Researcher: The target is holo-[acyl-carrier-protein] synthase from Gammaproteobacteria.

Target sequence: MAIVGLGTDIVEIERISAHVARSGDKLAKRVLTEAEFEIYQQHSQPSRYLAKRFAAKEAAAKALGTGIGRGVSFQHIHIGNTPDGAPTIDFTEGAQQRLTLLNGVVGHISIADEKSYAIATVILESR

Starting minibinder: SMTIREQLAQIFREYSLEEAKKEAVKAYKEDKANGGTDFTEEDLQNLLMYADVFEPKETVLNYLR

A model of the two together, with the target as the first chain:
Amino acid sequence: MAIVGLGTDIVEIERISAHVARSGDKLAKRVLTEAEFEIYQQHSQPSRYLAKRFAAKEAAAKALGTGIGRGVSFQHIHIGNTPDGAPTIDFTEGAQQRLTLLNGVVGHISIADEKSYAIATVILESR
Amino acid sequence: SMTIREQLAQIFREYSLEEAKKEAVKAYKEDKANGGTDFTEEDLQNLLMYADVFEPKETVLNYLR
């Protein structure tokens, strides 16, 4: 078993909030899957939720070695939570294909936030 | 010759942010008219989103790498 990818990303939450204020849900619809968007719409702190998912998916794409693009879409990266609130990450389509090329089988994610920033780290593990 | 990603990177280095976004759309359309397949419409929309959210040239240029 080995680490086959590592990525981290930090985002200033106000950049996300400012875009939401300017443009409504355009960023959220681009970044979030349909399931995540439904949570976002009902979330008590939607800009913070979006910032966390944005940082998480950027970190995941860095861990895959591509960043977003080159066949890896925000829509291919699914961030959820266990019942205890711990974040989870799953891949589909182009992101899953990229994970498989790395001999990766599972991703691990940690997300933290502070007043002004959200940060995420993703580690990809082989068998 | 320059790839579409290299052309876009040059645009964002040489133009103001708002002008660069307009020039990027023009370059993308020309790429498609010439049969380009390496940079999709989703890639363009992500580029424009990064430019809109962050504004710093380094973030946009990193996306194009």

Modeller: Every structure and every effect on binding here is a computed prediction rather than a measurement.

Researcher: The first round makes D52→L/F54→Y in the binder. What do the original residues touch?

Modeller: Both sit in helix 3. D52 hydrogen-bonds through its backbone to target R22. Binder F54 lies against target V11, R15 and the target's own F54, with a backbone hydrogen bond to R15. Predicted binding is much weaker, and no reliable pose emerges. Losing an acid near arginine could matter, as could burying a hydroxyl.

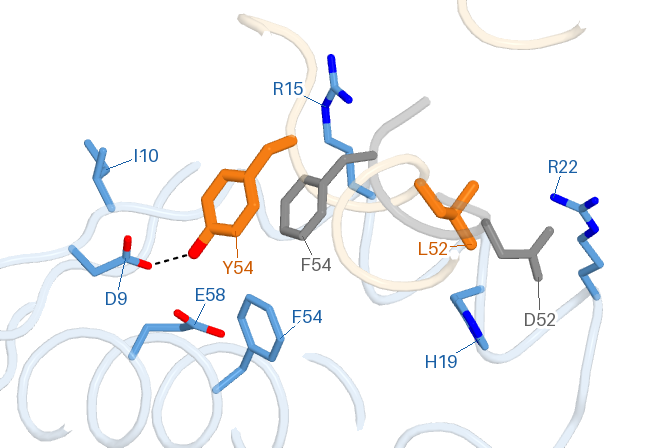
D52→L/F54→Y near target R15, R22 and F54, with old side chains gray, new ones orange and target residues blue. Each close-up shows one of several predicted models, with close polar atoms joined by dashes; only those that persist from model to model count as bonds in the text.

Researcher: What about M49→V/D52→N?

Modeller: Binder M49, also in helix 3, nestles among target L27, R30, F54 and F74, while D52 bonds to R22. The pair ranks far lower than the start, with its placement uncertain. Valine may be too short to fill methionine's space, though D52 also loses its charge.

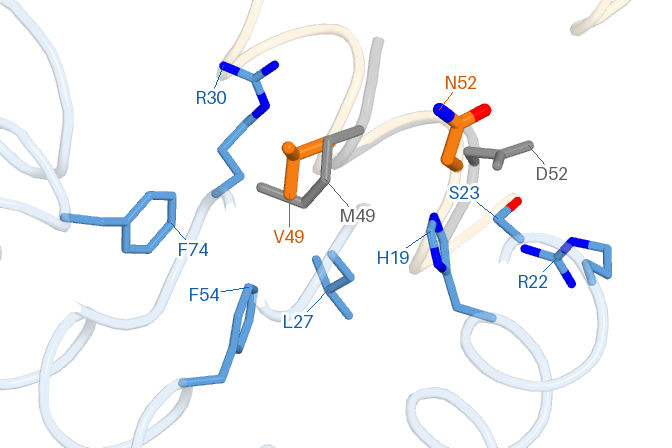
M49→V/D52→N with target R22, L27, R30, F54 and F74.

Researcher: And E42→T/D52→R?

Modeller: Binder E42, earlier in helix 3, hydrogen-bonds to target S73, and D52 has its link to R22. This comes out far behind in the prediction and has no dependable pose. Removing acids and adding arginine plausibly suits this arginine-rich surface poorly.

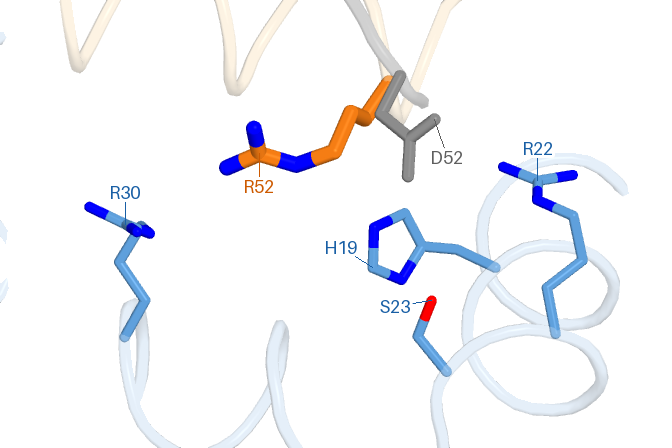
D52→R beside target H19, R22 and S23.

Researcher: How does N34→K/Q45→E fare?

Modeller: Binder N34, in helix 2, has no lasting target contact, while Q45 in helix 3 rests on target R30. The mutations are predicted to impair binding. E45 keeps that packing and adds a salt bridge to R30, and K34 stays off the target, so the contacts don't explain the loss.

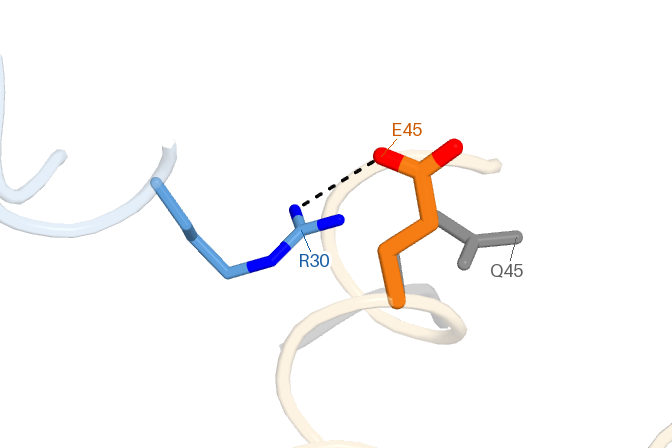
Q45→E beside target R30.

Researcher: Suppose that mutation has a different partner, Q45→E/Y50→K.

Modeller: Besides Q45 on R30, this changes binder Y50, whose ring meets target F54 and E58 and which hydrogen-bonds to E58. Predicted binding is far weaker, with no trustworthy pose. Lysine could in principle pair with E58, but probably cannot replace the ring's broad packing surface.

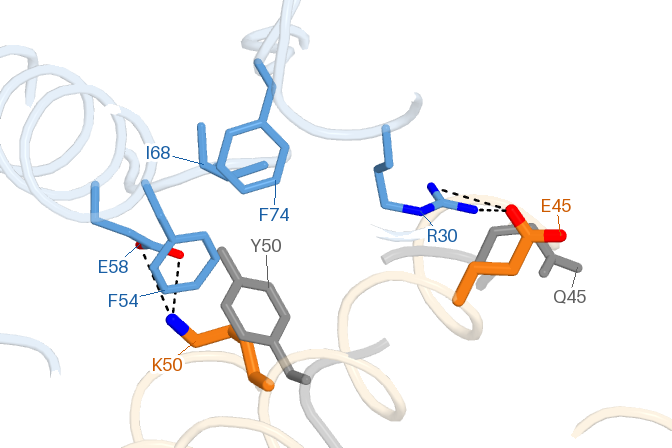
Q45→E/Y50→K with target R30, F54 and E58.

Researcher: What happens with Y50→M/D52→A?

Modeller: Y50 contacts target F54 and E58, and D52 bonds to R22. The design ranks much lower and cannot be placed with confidence. Methionine is hydrophobic but offers neither ring nor hydroxyl, which may matter, although D52 changes too.

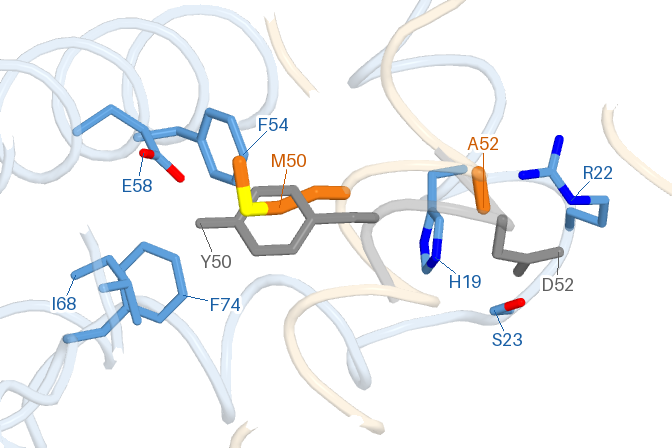
Y50→M/D52→A with target R22, F54 and E58.

Researcher: And D52→K/F54→Y?

Modeller: These are the binder residues whose backbones bond to target R22 and R15, with the phenylalanine also touching target V11 and F54. The prediction puts the pair far behind, without a settled pose. Lysine may repel R22, but tyrosine has now appeared in both unfavorable 52/54 pairs and could share the blame.

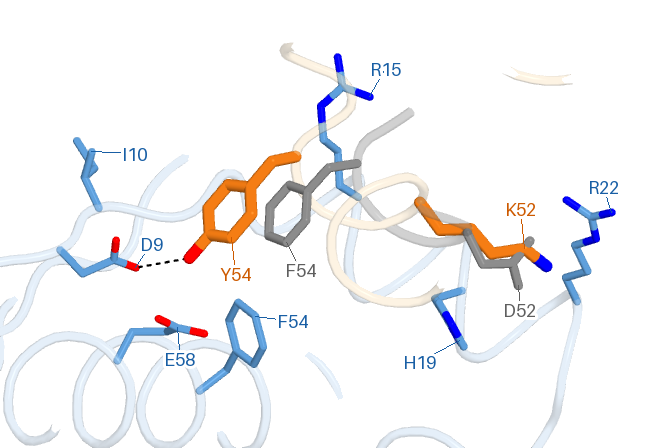
D52→K/F54→Y with target R15, R22 and F54.

Researcher: What does D43→E/M49→L do?

Modeller: Binder D43, in helix 3, only grazes target G69 and R70, while M49 spans L27, R30, F54 and F74. Predicted binding is weaker. E43 now lies against G69 and hydrogen-bonds to R70's backbone, but L49 keeps only L27 and R30. Branched leucine seems to lack the reach to the target's phenylalanines, which may outweigh the new bond.

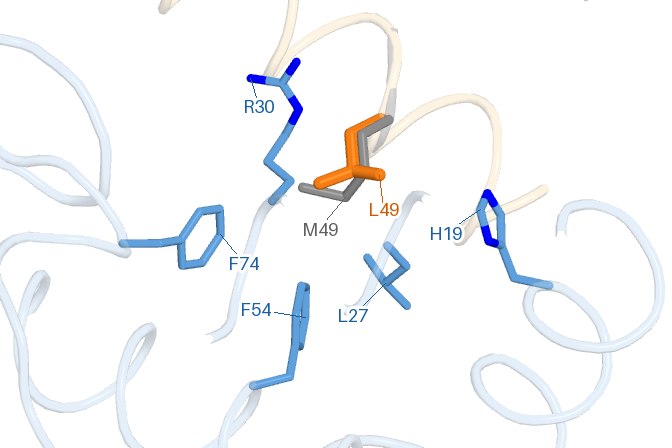
M49→L among target L27, R30, F54 and F74.

Researcher: How about M49→P/V53→I?

Modeller: M49 fills that same patch, and binder V53, a helical turn along, sits against target H19 and L27. This is predicted to impair binding severely, leaving the pose unresolved. Proline likely disrupts helix 3 as well as giving up methionine's reach, so we learn little about isoleucine.

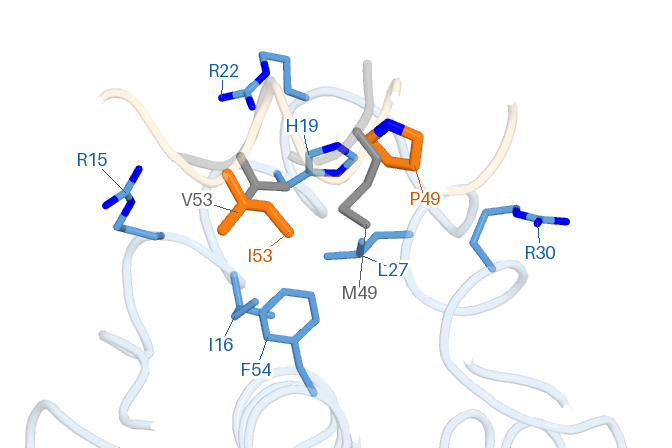
M49→P/V53→I with target H19, L27, R30 and F54.

Researcher: What of E42→M/L64→M?

Modeller: E42 bonds to target S73, whereas binder L64, in helix 4, makes no consistent contact. The variant ranks lower, and its docking is uncertain. Methionine at 42 drops both the negative charge and the side-chain hydrogen bond, a possible cause.

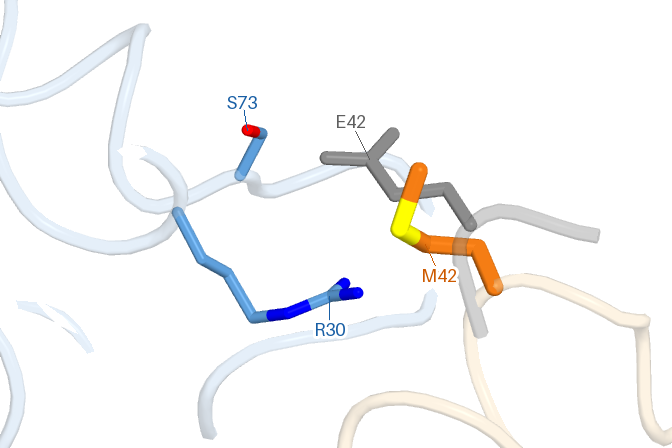
E42→M near target R30 and S73.

Researcher: And L64→K/R65→H, at the binder's tail?

Modeller: L64 is off the interface, and the terminal R65 hydrogen-bonds through its backbone to target R70. The pair comes out behind in the prediction. K64 still has no regular contact, and H65 merely brushes target E58 instead of bonding to R70. The tail may have lost its anchor.

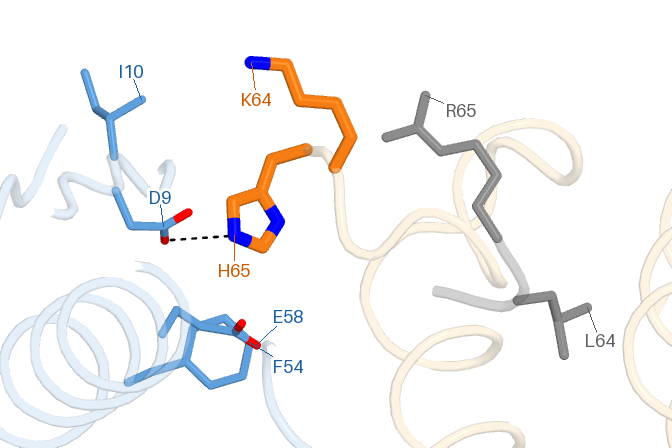
L64→K/R65→H near target F54 and E58, with the old binder laid onto the new pose.

Researcher: What does the prediction make of E42→N/V53→H?

Modeller: E42 bonds to target S73, and V53 touches H19 and L27. Predicted binding is much weaker, with no credible pose, so the start remains the best design so far. A larger, polar histidine may fit valine's space badly, and position 42 again loses its charge.

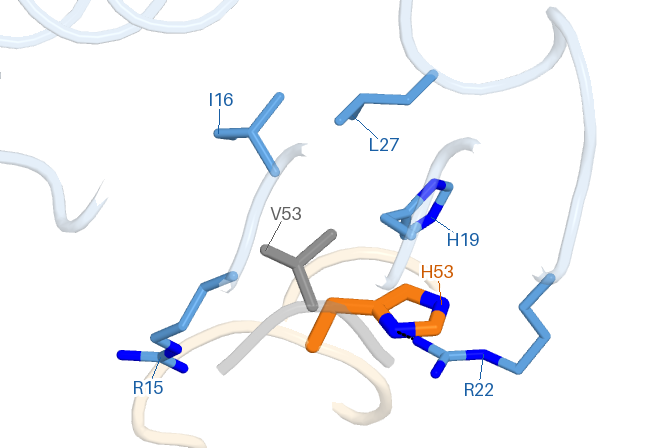
V53→H with target H19, R22 and L27.

Researcher: What about E42→D/K57→P?

Modeller: E42 has its bond to target S73, and binder K57, at the start of helix 4, has no stable contact. This is predicted to improve binding and becomes the best design so far. D42 trades S73 for a salt bridge with target R30, and binder N46 gains a hydrogen bond to R30. The shorter acid may position its charge better. P57 stays off the target but could steady the helix's start, so credit is undecided.

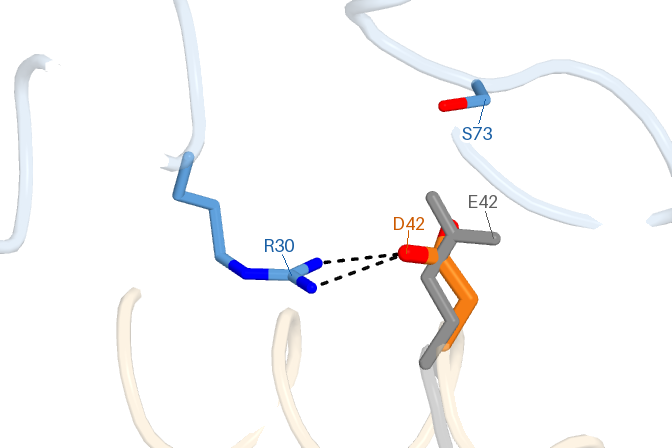
E42→D with target R30 and S73.

Researcher: With D42 and P57 carried forward, how does F54→H/E55→D fare?

Modeller: Binder F54 lies on target R15 and F54, with its backbone bond to R15. E55, in the following loop, skims R22. The design ranks far lower. H54 hardly reaches its partners, and binder N46 loses target F74, although D55 forms a salt bridge with R15 and D52 now touches H19. Those gains apparently cannot replace the hydrophobic ring's packing.

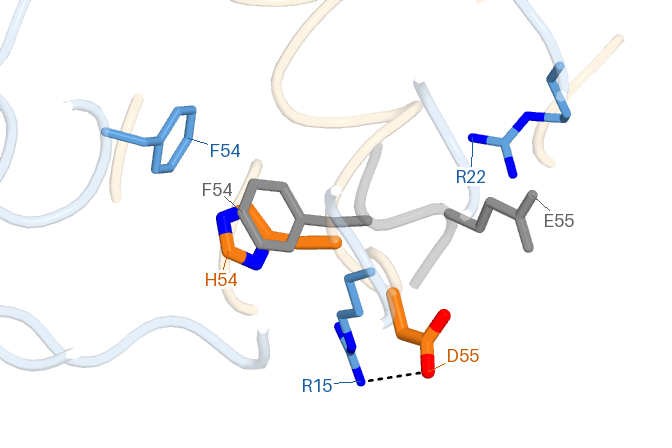
F54→H/E55→D with target R15, R22 and F54.

Researcher: And D52→L/E55→Q?

Modeller: Both binder acids lie near target R22, D52 bonding to it and E55 just brushing it. Predicted binding is far weaker, with no reliable placement. Removing negative charge beside that arginine is a plausible reason, consistent with the earlier D52 variants.

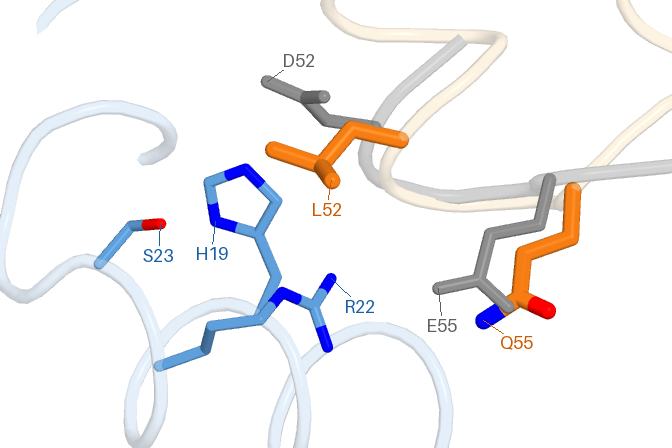
D52→L/E55→Q with target H19, R22 and S23.

Researcher: What happens with R5→Q/M49→L?

Modeller: Binder R5, in helix 1, rests against target R70 despite their like charges. M49 here touches L27, F54 and F74. The pair comes out well behind in the prediction, by a large margin. Q5 leaves the target, binder R65 loses its bond to R70, and L49 meets only L27 and R30. Leucine again misses the phenylalanines, and R5's packing may have been worth its repulsion.

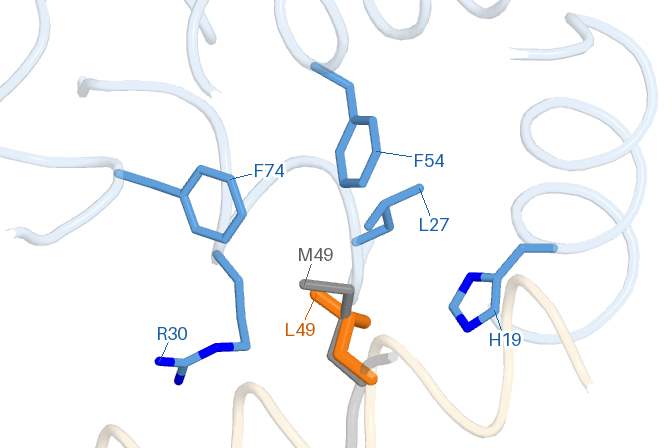
M49→L with target L27, R30, F54 and F74.

Researcher: How about V53→D/R65→D?

Modeller: V53 sits on target H19 and L27, and R65's backbone bonds to R70. These mutations are predicted to impair binding greatly. D65 keeps the backbone bond, while D53 touches and hydrogen-bonds to H19 and forms a salt bridge with R22. However, the L27 contact goes, binder M49 and Y50 both lose target F54, and binder F54 loses its bond to R15. The new polar pairings may pull helix 3 out of its hydrophobic seat.

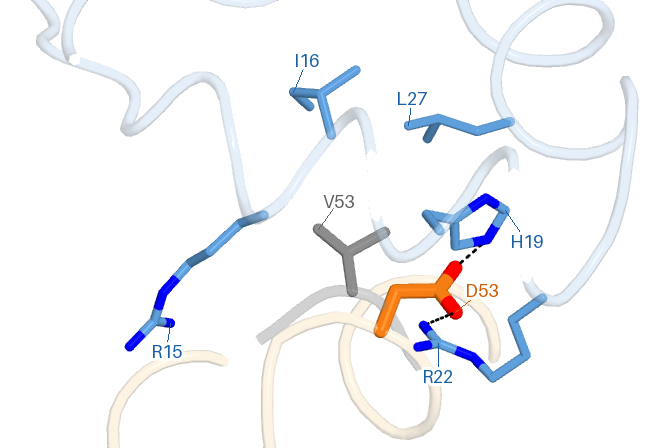
V53→D with target H19, R22 and L27.

Researcher: And P56→T/T59→V?

Modeller: Binder P56, in the loop before helix 4, lightly touches target R15, and T59, within that helix, has no persistent contact. Predicted binding is much stronger, making this the best design so far. Neither new residue holds a contact with the target, so their contacts don't explain the gain. Threonine might cap helix 4 and valine might firm up the binder's own packing, but that is conjecture.

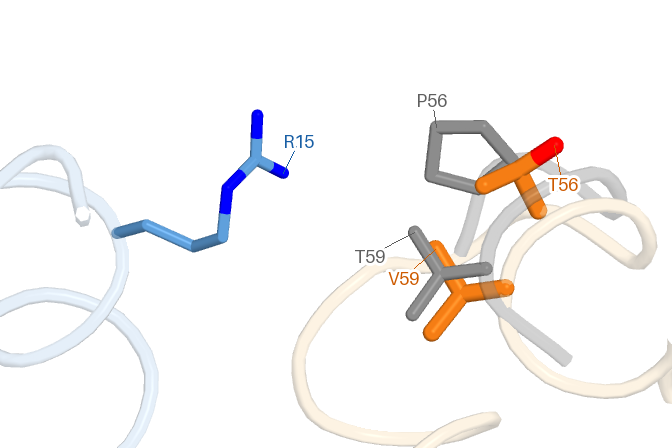
P56→T/T59→V with target R15.

Researcher: Which design is best overall?

Modeller: That one, carrying E42→D/P56→T/K57→P/T59→V. It ranks far higher than the start and has a confidently predicted interface, in which binder E55 forms a salt bridge with target R22 and V53 also reaches R15.

Final sequence: SMTIREQLAQIFREYSLEEAKKEAVKAYKEDKANGGTDFTEDDLQNLLMYADVFETPEVVLNYLR

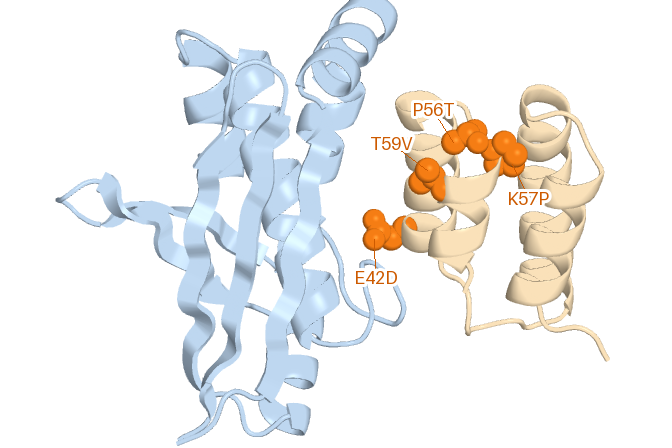
The final complex, with the target pale blue, the binder pale orange and side chains that differ from the start as orange spheres.

Researcher: So what does this target want from a binder?

Modeller: The predictions favor a helix with a hydrophobic center flanked by well-placed acids. At binder position 49 they favor long, flexible methionine, reaching target L27, F54 and F74. Position 50 suits tyrosine, which packs on target F54 and bonds to E58. Position 53 suits a small hydrophobic residue against H19 and L27, and 54 suits phenylalanine against target R15 and F54.

Around that center, they favor binder D42, Q45 and N46 at target R30, D52 and E55 near R22, and R5 and R65 retained beside R70. Away from the target, T56, P57 and V59 belong to the favored design, perhaps by supporting its fold.

They disfavor shortening or branching position 49, replacing the aromatic rings, putting polar residues at 53, and removing the acids near R22 and R30. A new salt bridge is not enough, especially when packing is lost. Because every mutation came with a partner, these preferences for individual positions remain inferences.